A histidine on a loop, flanked in the binding site by acidic strand residues and a patch of leucines, is our landmark on this target, an Smr domain-containing protein from Bacillota. Our binder is a nanobody.

Here is the target: MIEELDVHGLSVAEARSLIDKALKSLKKETCVLRIIHGYSHGDAIGKMVRSRYRKHPKIERVELSMNQGITDLIIRRIL

And here is the starting nanobody: EVQLLESGGGLVQPGGSLRLSCAASGFIFSRSAMSWVRQAPGKGPEWVSAINILSTRTDYADSVKGRFTISRDNSKNTLYLQMNSLRAEDTAVYYCAKVAYTAFRTPAYRGQGTLVTVSS

The predicted pose of the binder on its target:
């Protein structure tokens, strides 16, 4: 299951706070947290997401999309 | 599926006010940036306004700045557009839409629309 979070028009700090909260409240069946951030006026949020969440305990990997306006956080499975 | 139902349109005199509502379902409204788009008779669509998920950023087309106010109530899954000082050129079908993945000012998944007519 994919959960989406649209952080368009937020500051980097606002986006980080909301993503951190979403990771704490993930539904058990969620496999991907999709961050929708856009790209037409810079990529500050996208860059933050790709750097901050790469080593997060709940995240197996950060996945790039052909759509530059999204970044997918692949959720680590619990055995 | 995404469902957006606009309401609140009608006939109003120049200088008057209307408040449009958009009831949203089929997606997590509180996690989606939202927008209003309008289409006047015989014209292409025109972006009007957008709001982020925290209501900390609102953007407006130059033609409506100072007269229109976008807002949202995430507890009611509802988007609003308060339209004041209406002019004849504001006559259009008004659509609620999600913001597209690509950019804050690009709409996607619009509803069926509500007609606003500004006429003497």
């Amino acid at each position: 299951m994919i959960e989406e979070l649209d952080v368009h028009g937020l500051s980097v700090a606002e986006a980080r706070s909301l993503i951190d909260k979403a990771l704490k409240s993930l539904k058990k069946e969620t496999c991907v947290l999709r961050i929708i951030h856009g790209y037409s006026h810079g990529d500050a949020i996208g860059k933050m997401v790709r750097s901050r969440y790469r080593k997060h305990p709940k995240i197996e990997r950060v996945e790039l999309s052909m759509n530059q306006g999204i970044t997918d956080l692949i959720i680590r499975r619990i055995l | 599926e995404v469902q957006l139902l606009e309401s609140g349109g009608g006939l109003v005199q120049p200088g008057g006010s209307l408040r449009l509502s958009c009831a949203a379902s089929g997606f997590i409204f509180s996690r989606s940036a939202m927008s209003w788009v309008r289409q006047a008779p015989g014209k292409g669509p025109e972006w009007v306004s957008a709001i982020n998920i925290l209501s900390t950023r609102t953007d407006y087309a130059d033609s409506v700045k100072g007269r229109f106010t976008i807002s949202r109530d995430n507890s009611k899954n509802t988007l609003y557009l308060q339209m004041n000082s209406l002019r004849a050129e504001d006559t259009a079908v008004y659509y609620c839409a999600k913001v597209a993945y690509t950019a804050f000012r690009t709409p996607a998944y619009r509803g069926q629309g509500t007609l606003v007519t500004v006429s003497s």

Numbering runs sequentially along each chain, with no antibody scheme, so that histidine is the target's H8. Every structure and binding effect here is a model's prediction, and experiments might show something different.

## Trial 1: Position 53

We begin with I53->M in CDR2, where isoleucine rests against the target's D6, L10 and L18. The predicted interface is likely worse than that of the starting design, which remains the current lead. No reliable pose emerges, so we can only suspect that a longer, more flexible side chain fits poorly.

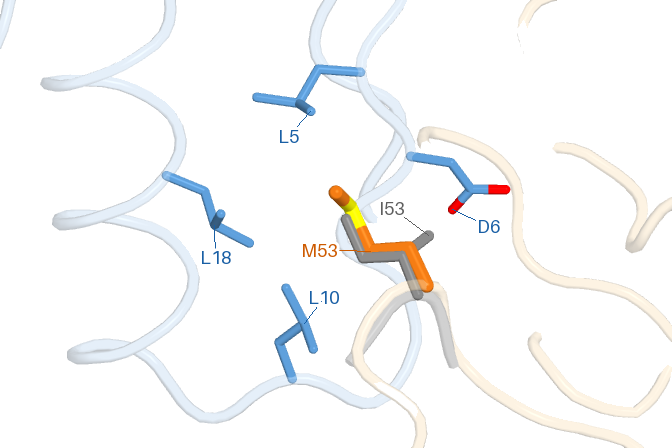
I53->M is shown near target D6, L10 and L18, with the old side chain gray, the new one orange and target residues blue. Each close-up shows one of several predicted models, with close polar atoms joined by dashes; the text follows the consensus of the predictions, so the two can differ.

## Trial 2: Positions 102 and 103

Next is T102->E/A103->G in CDR3. The threonine lies against target Y39, their backbones hydrogen-bonded, while the alanine grazes target H8 and S40.

Honestly, this mutant looks like an improvement in the prediction, and we keep both changes. Glutamate repeats threonine's contacts, and glycine just brushes target H8 and G38. The contacts don't explain the gain, though glycine may let the loop settle more comfortably.

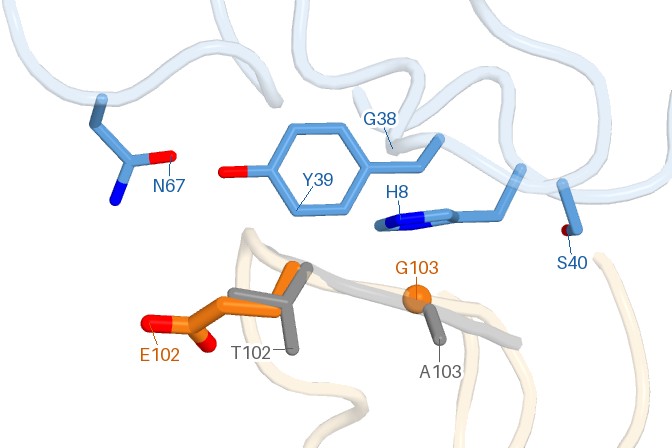
T102->E/A103->G appears beside target H8, G38, Y39 and S40.

## Trial 3: Positions 56 and 100

Now take T56->L/A100->G. The threonine hydrogen-bonds to target E14, and the alanine's backbone to target H8.

By the model's reckoning, this variant is a far weaker binder than the current lead, and it cannot be placed with confidence. Leucine has no hydroxyl to offer the glutamate, and glycine may loosen CDR3. Either could be responsible.

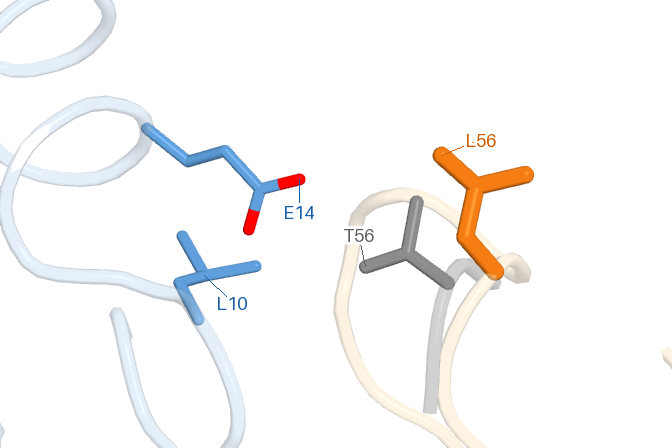
T56->L is drawn with target L10 and E14.

## Trial 4: Position 101

Y101->P replaces a CDR3 tyrosine that hydrogen-bonds to target E4, leans on I36, N67 and I70, and bonds to H8 through its backbone.

With proline, the modelled complex seems more tightly bound, and this becomes the current lead. On the target, E4 and N67 are released, H8, I36 and I70 stay engaged, and G38 offers a backbone-to-backbone hydrogen bond. Proline's ring probably holds the loop in a useful shape while still covering the two isoleucines.

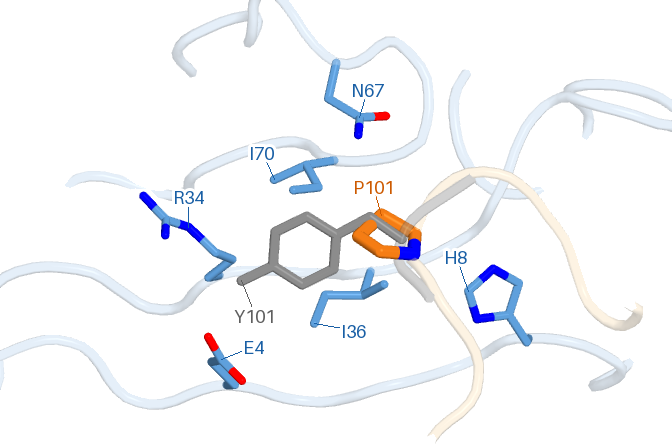
Y101->P is shown among target E4, H8, I36, N67 and I70.

## Trial 5: Positions 99 and 102

Consider V99->S/E102->Y. The valine sits against target H8. The glutamate lies on target Y39, pairs with its backbone, and by now also hydrogen-bonds to target N67.

The computed interface is likely far worse than the current lead's. Serine finds no lasting contact, and tyrosine only skims target N67. Elsewhere, binder A33 loses its bond to target D6, and binder N52 its packing on target G9 and L10. The whole nanobody seems to shift, and we can't assign that to one change.

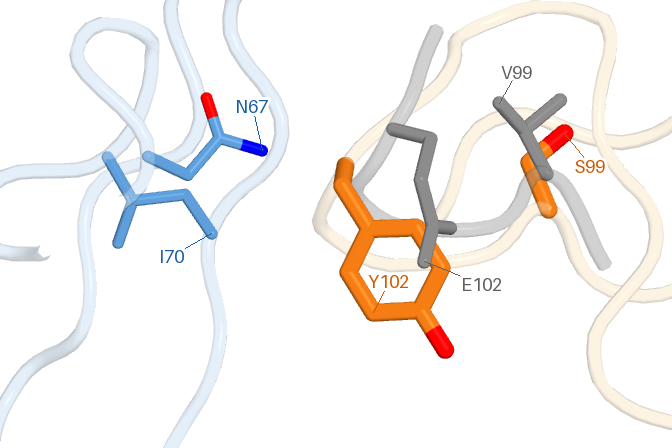
V99->S/E102->Y appears with target N67 and I70, the old binder laid onto the new pose.

## Trial 6: Positions 32 and 53

S32->H/I53->V alters a CDR1 serine that scarcely reaches target D6, along with the isoleucine lying on target D6, L10 and L18.

This mutant honestly looks like a step forward in the model, so both changes carry on. Histidine hydrogen-bonds to target E4 and lies against E4 and D6, while valine keeps only target L10. A larger hydrogen-bond donor plausibly suits this acidic strand, but neither change is tested alone.

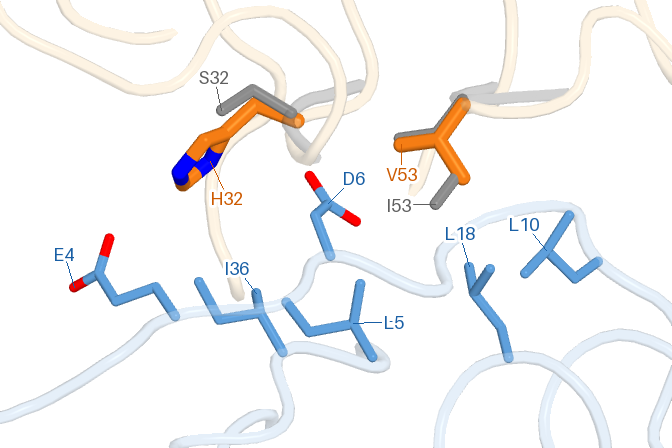
S32->H/I53->V is drawn with target E4, D6, L10 and L18.

## Trial 7: Position 56

T56->Y swaps the CDR2 threonine that both touches and hydrogen-bonds to target E14.

As the model has it, this variant binds far more weakly than the current lead. Yet tyrosine keeps both interactions and adds target L10, and binder V53 picks up target D6. What goes is the packing of binder N52 and F104 on target G9, so perhaps the bulky ring nudges the nanobody off that loop.

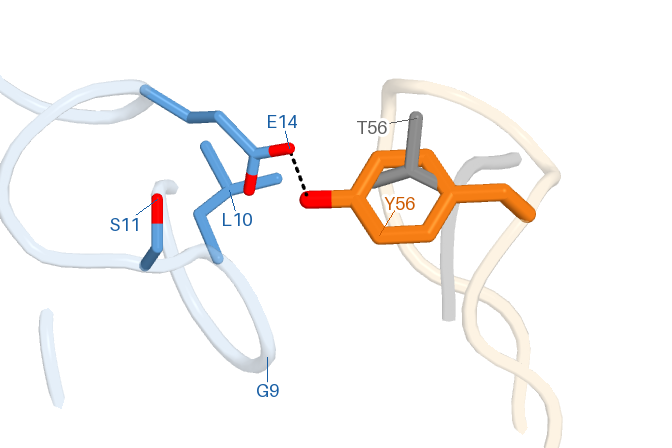
T56->Y is shown beside target G9, L10, S11 and E14.

## Trial 8: Positions 52 and 101

On to N52->M/P101->H. The asparagine bonds to the backbone of target G9 and nestles against G9 and L10. The proline covers target I36 and I70, its backbone bonding to H8 and G38.

With this pair, the predicted complex seems much more loosely bound. Methionine touches target H8 and G9 without the hydrogen bond, and histidine trades the bond to target G38 for one to N67. CDR2 also rearranges: binder V53 and T56 give up target L10 and E14 to binder R57. Losing two bonds to the target's backbone may be the cost.

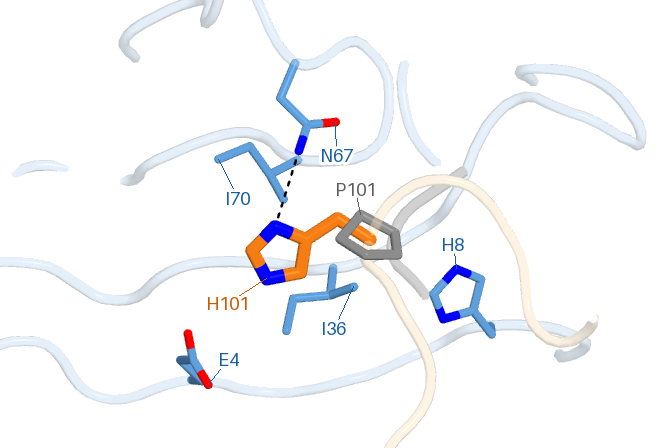
P101->H appears among target H8, I36, N67 and I70.

## Trial 9: Position 33

A33->Y changes a CDR1 alanine whose backbone hydrogen-bonds to target D6.

The modelled interface is likely much worse than the current lead's, and there is no trustworthy pose to inspect. A backbone bond needs a close approach, which a large ring may obstruct.

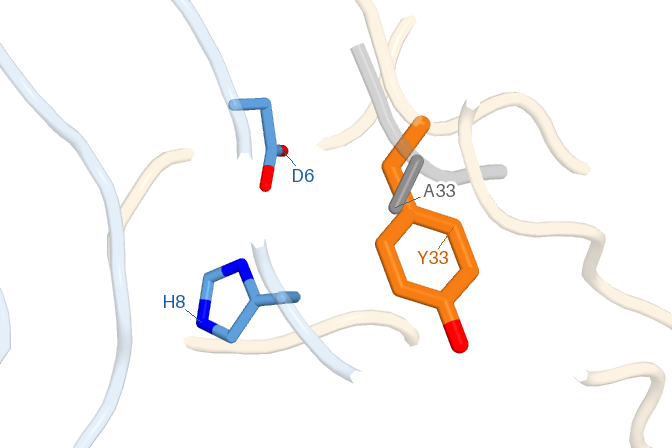
A33->Y is drawn with target D6 and H8.

## Trial 10: Positions 31 and 57

R31->Y/R57->T replaces two arginines. The first forms a salt bridge with target E3, rests on L5 and pairs backbones with D6. The second touches target G9.

Frankly, the prediction looks like a big step backward. Tyrosine still meets all three partners but cannot form the salt bridge. Threonine gains a bond to target G9's backbone, while binder E102 loses its backbone pairing with target S40. The missing charge opposite target E3 is a reasonable suspect, though it isn't isolated.

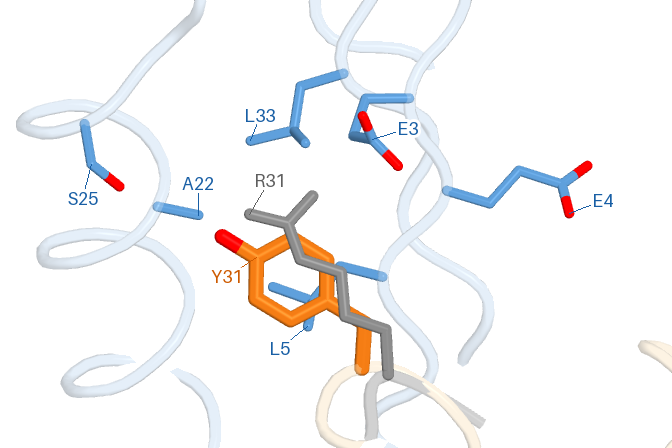
R31->Y is shown near target E3, E4 and L5.

## Trial 11: Positions 31 and 99

R31->L/V99->T takes that same arginine, engaged with target E3, L5 and D6, together with the valine on target H8.

The model reckons this variant a much weaker binder than the current lead. Leucine keeps target L5 and D6, and threonine still meets H8. The salt bridge is the visible loss, although a more polar side chain against the histidine could also hurt.

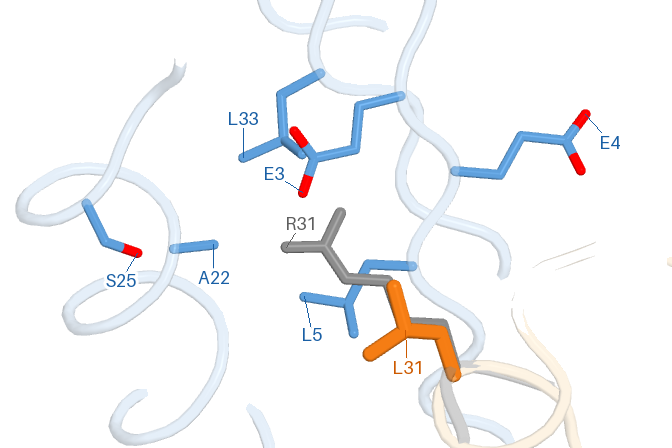
R31->L appears with target E3, L5, A22 and S25.

## Trial 12: Position 104

F104->Q replaces the CDR3 phenylalanine lying against target H8 and G9.

With glutamine, the computed complex seems far more loosely bound. The new side chain merely grazes target N67 and I70. Binder R31 and E102 gain hydrogen bonds, but binder H32 and A33 lose contacts with target D6, and binder N52 with target G9. The aromatic ring probably braces the histidine loop and so helps seat the other CDRs.

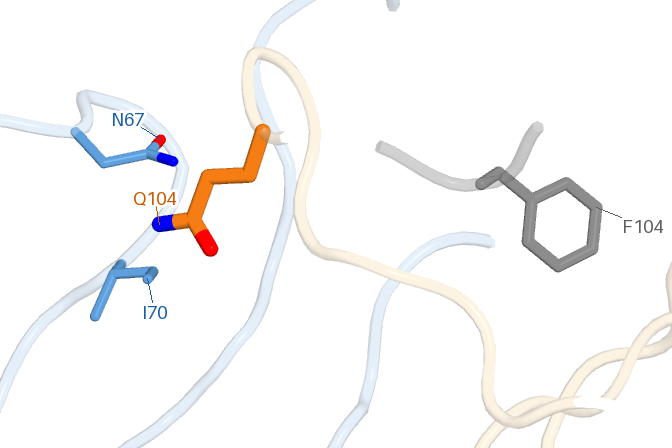
F104->Q is shown with target N67 and I70, the old binder overlaid on the new pose.

## Trial 13: Positions 54 and 103

In L54->D/G103->S, the leucine starts out against target L10 and E14, and the glycine lightly touches target H8, G38 and S40.

The predicted interface is likely far poorer than the current lead's. The pose is uncertain, so we have only chemistry to go on: aspartate would put a negative charge beside a greasy leucine and a like-charged glutamate. The serine may contribute too.

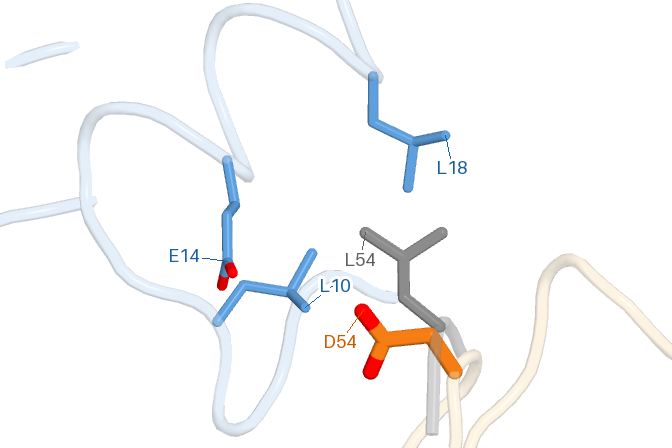
L54->D is drawn beside target L10, E14 and L18.

## Trial 14: Positions 56 and 103

T56->A/G103->T changes the threonine bonded to target E14 and the glycine that skims target H8, G38 and S40.

Honestly, this mutant looks like a large setback in the model. Alanine hardly reaches target E14. The new threonine presses on target S40, while binder E102 loses its backbone bonds to that serine and binder F104 leaves target G9. Both the lost hydroxyl in CDR2 and crowding in CDR3 could matter.

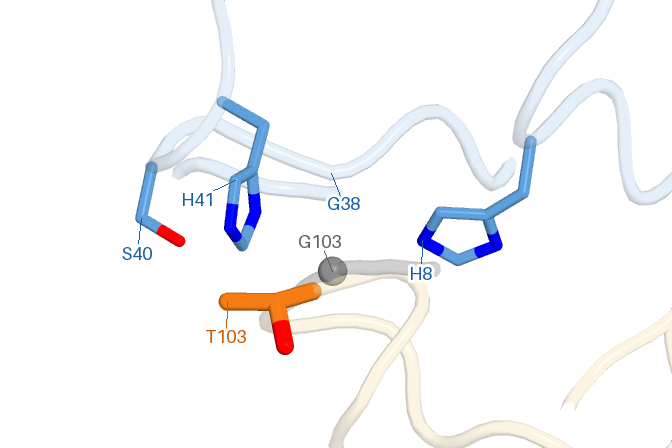
G103->T appears among target H8, G38, S40 and H41.

## Trial 15: Positions 100 and 102

Now A100->G/E102->N. The alanine's backbone bonds to target H8, and the glutamate rests on target Y39, its backbone bonding to Y39 and S40.

By the model's estimate, this variant binds much more weakly than the current lead. Asparagine keeps most of glutamate's contacts and bonds to target N67. But glycine loses the bond to target H8, and binder P101 loses its own, along with its packing on target I36. That pattern suggests a loop grown too flexible, though the two changes aren't separated.

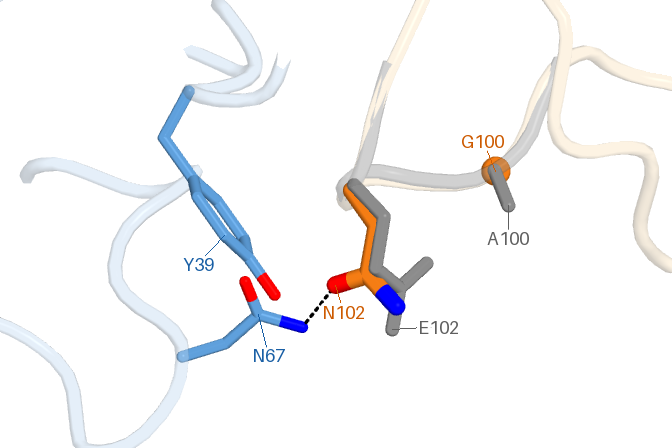
A100->G/E102->N is shown with target Y39 and N67.

## Trial 16: Positions 31 and 104

R31->L/F104->V replaces the arginine on target E3, L5 and D6, and the phenylalanine on target H8 and G9.

With these changes, the modelled complex seems far less tightly bound. Leucine retains only the backbone pairing with target D6, and valine reaches H8 but not G9. Giving up the charge and the broad ring may each carry a cost.

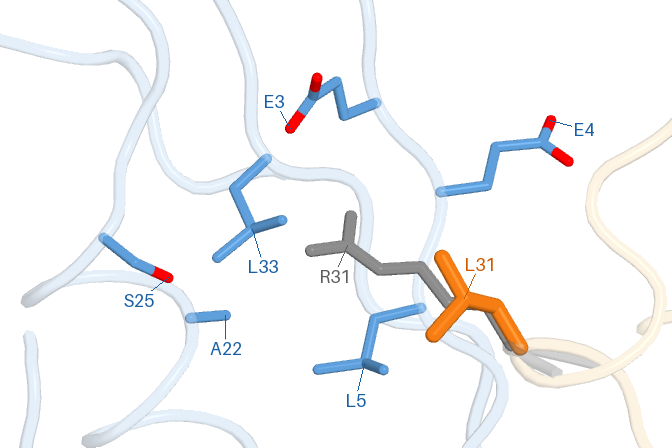
R31->L is drawn near target E3, L5 and L33.

## The overall picture

The best design is the one from trial 6, carrying S32->H/I53->V/Y101->P/T102->E/A103->G. It is predicted to bind far better than the start, with a confidently modelled interface.

Here is its sequence: EVQLLESGGGLVQPGGSLRLSCAASGFIFSRHAMSWVRQAPGKGPEWVSAINVLSTRTDYADSVKGRFTISRDNSKNTLYLQMNSLRAEDTAVYYCAKVAPEGFRTPAYRGQGTLVTVSS

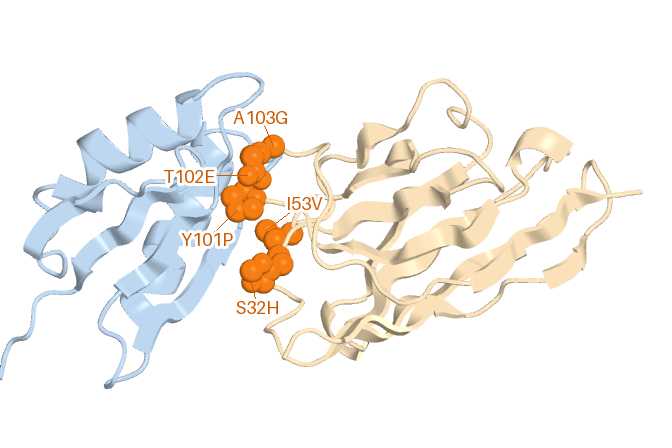
The whole final complex shows the target in pale blue and the binder in pale orange, with side chains that differ from the start as orange spheres.

So what does this target want? Along its acidic strand, E3 to D6, the predictions favor a CDR1 with a positive arginine at 31, a hydrogen-bonding histidine at 32 and a small alanine at 33. Against target G9, L10 and E14, they favor a CDR2 with asparagine at 52, compact valine at 53, hydrophobic leucine at 54 and threonine's small, hydroxyl-bearing side chain at 56.

Around target H8, they favor nonpolar valine and phenylalanine at binder positions 99 and 104. Between these, alanine, proline, glutamate and glycine shape a backbone that bonds to target H8 and G38 through S40.

Several of these preferences rest on paired changes, so hold them loosely. With that caution, the predictions argue against bulk at binder positions 33 and 56, methionine at 53, an acid at 54, glycine at 100, and losing either the charge at 31 or the ring at 104.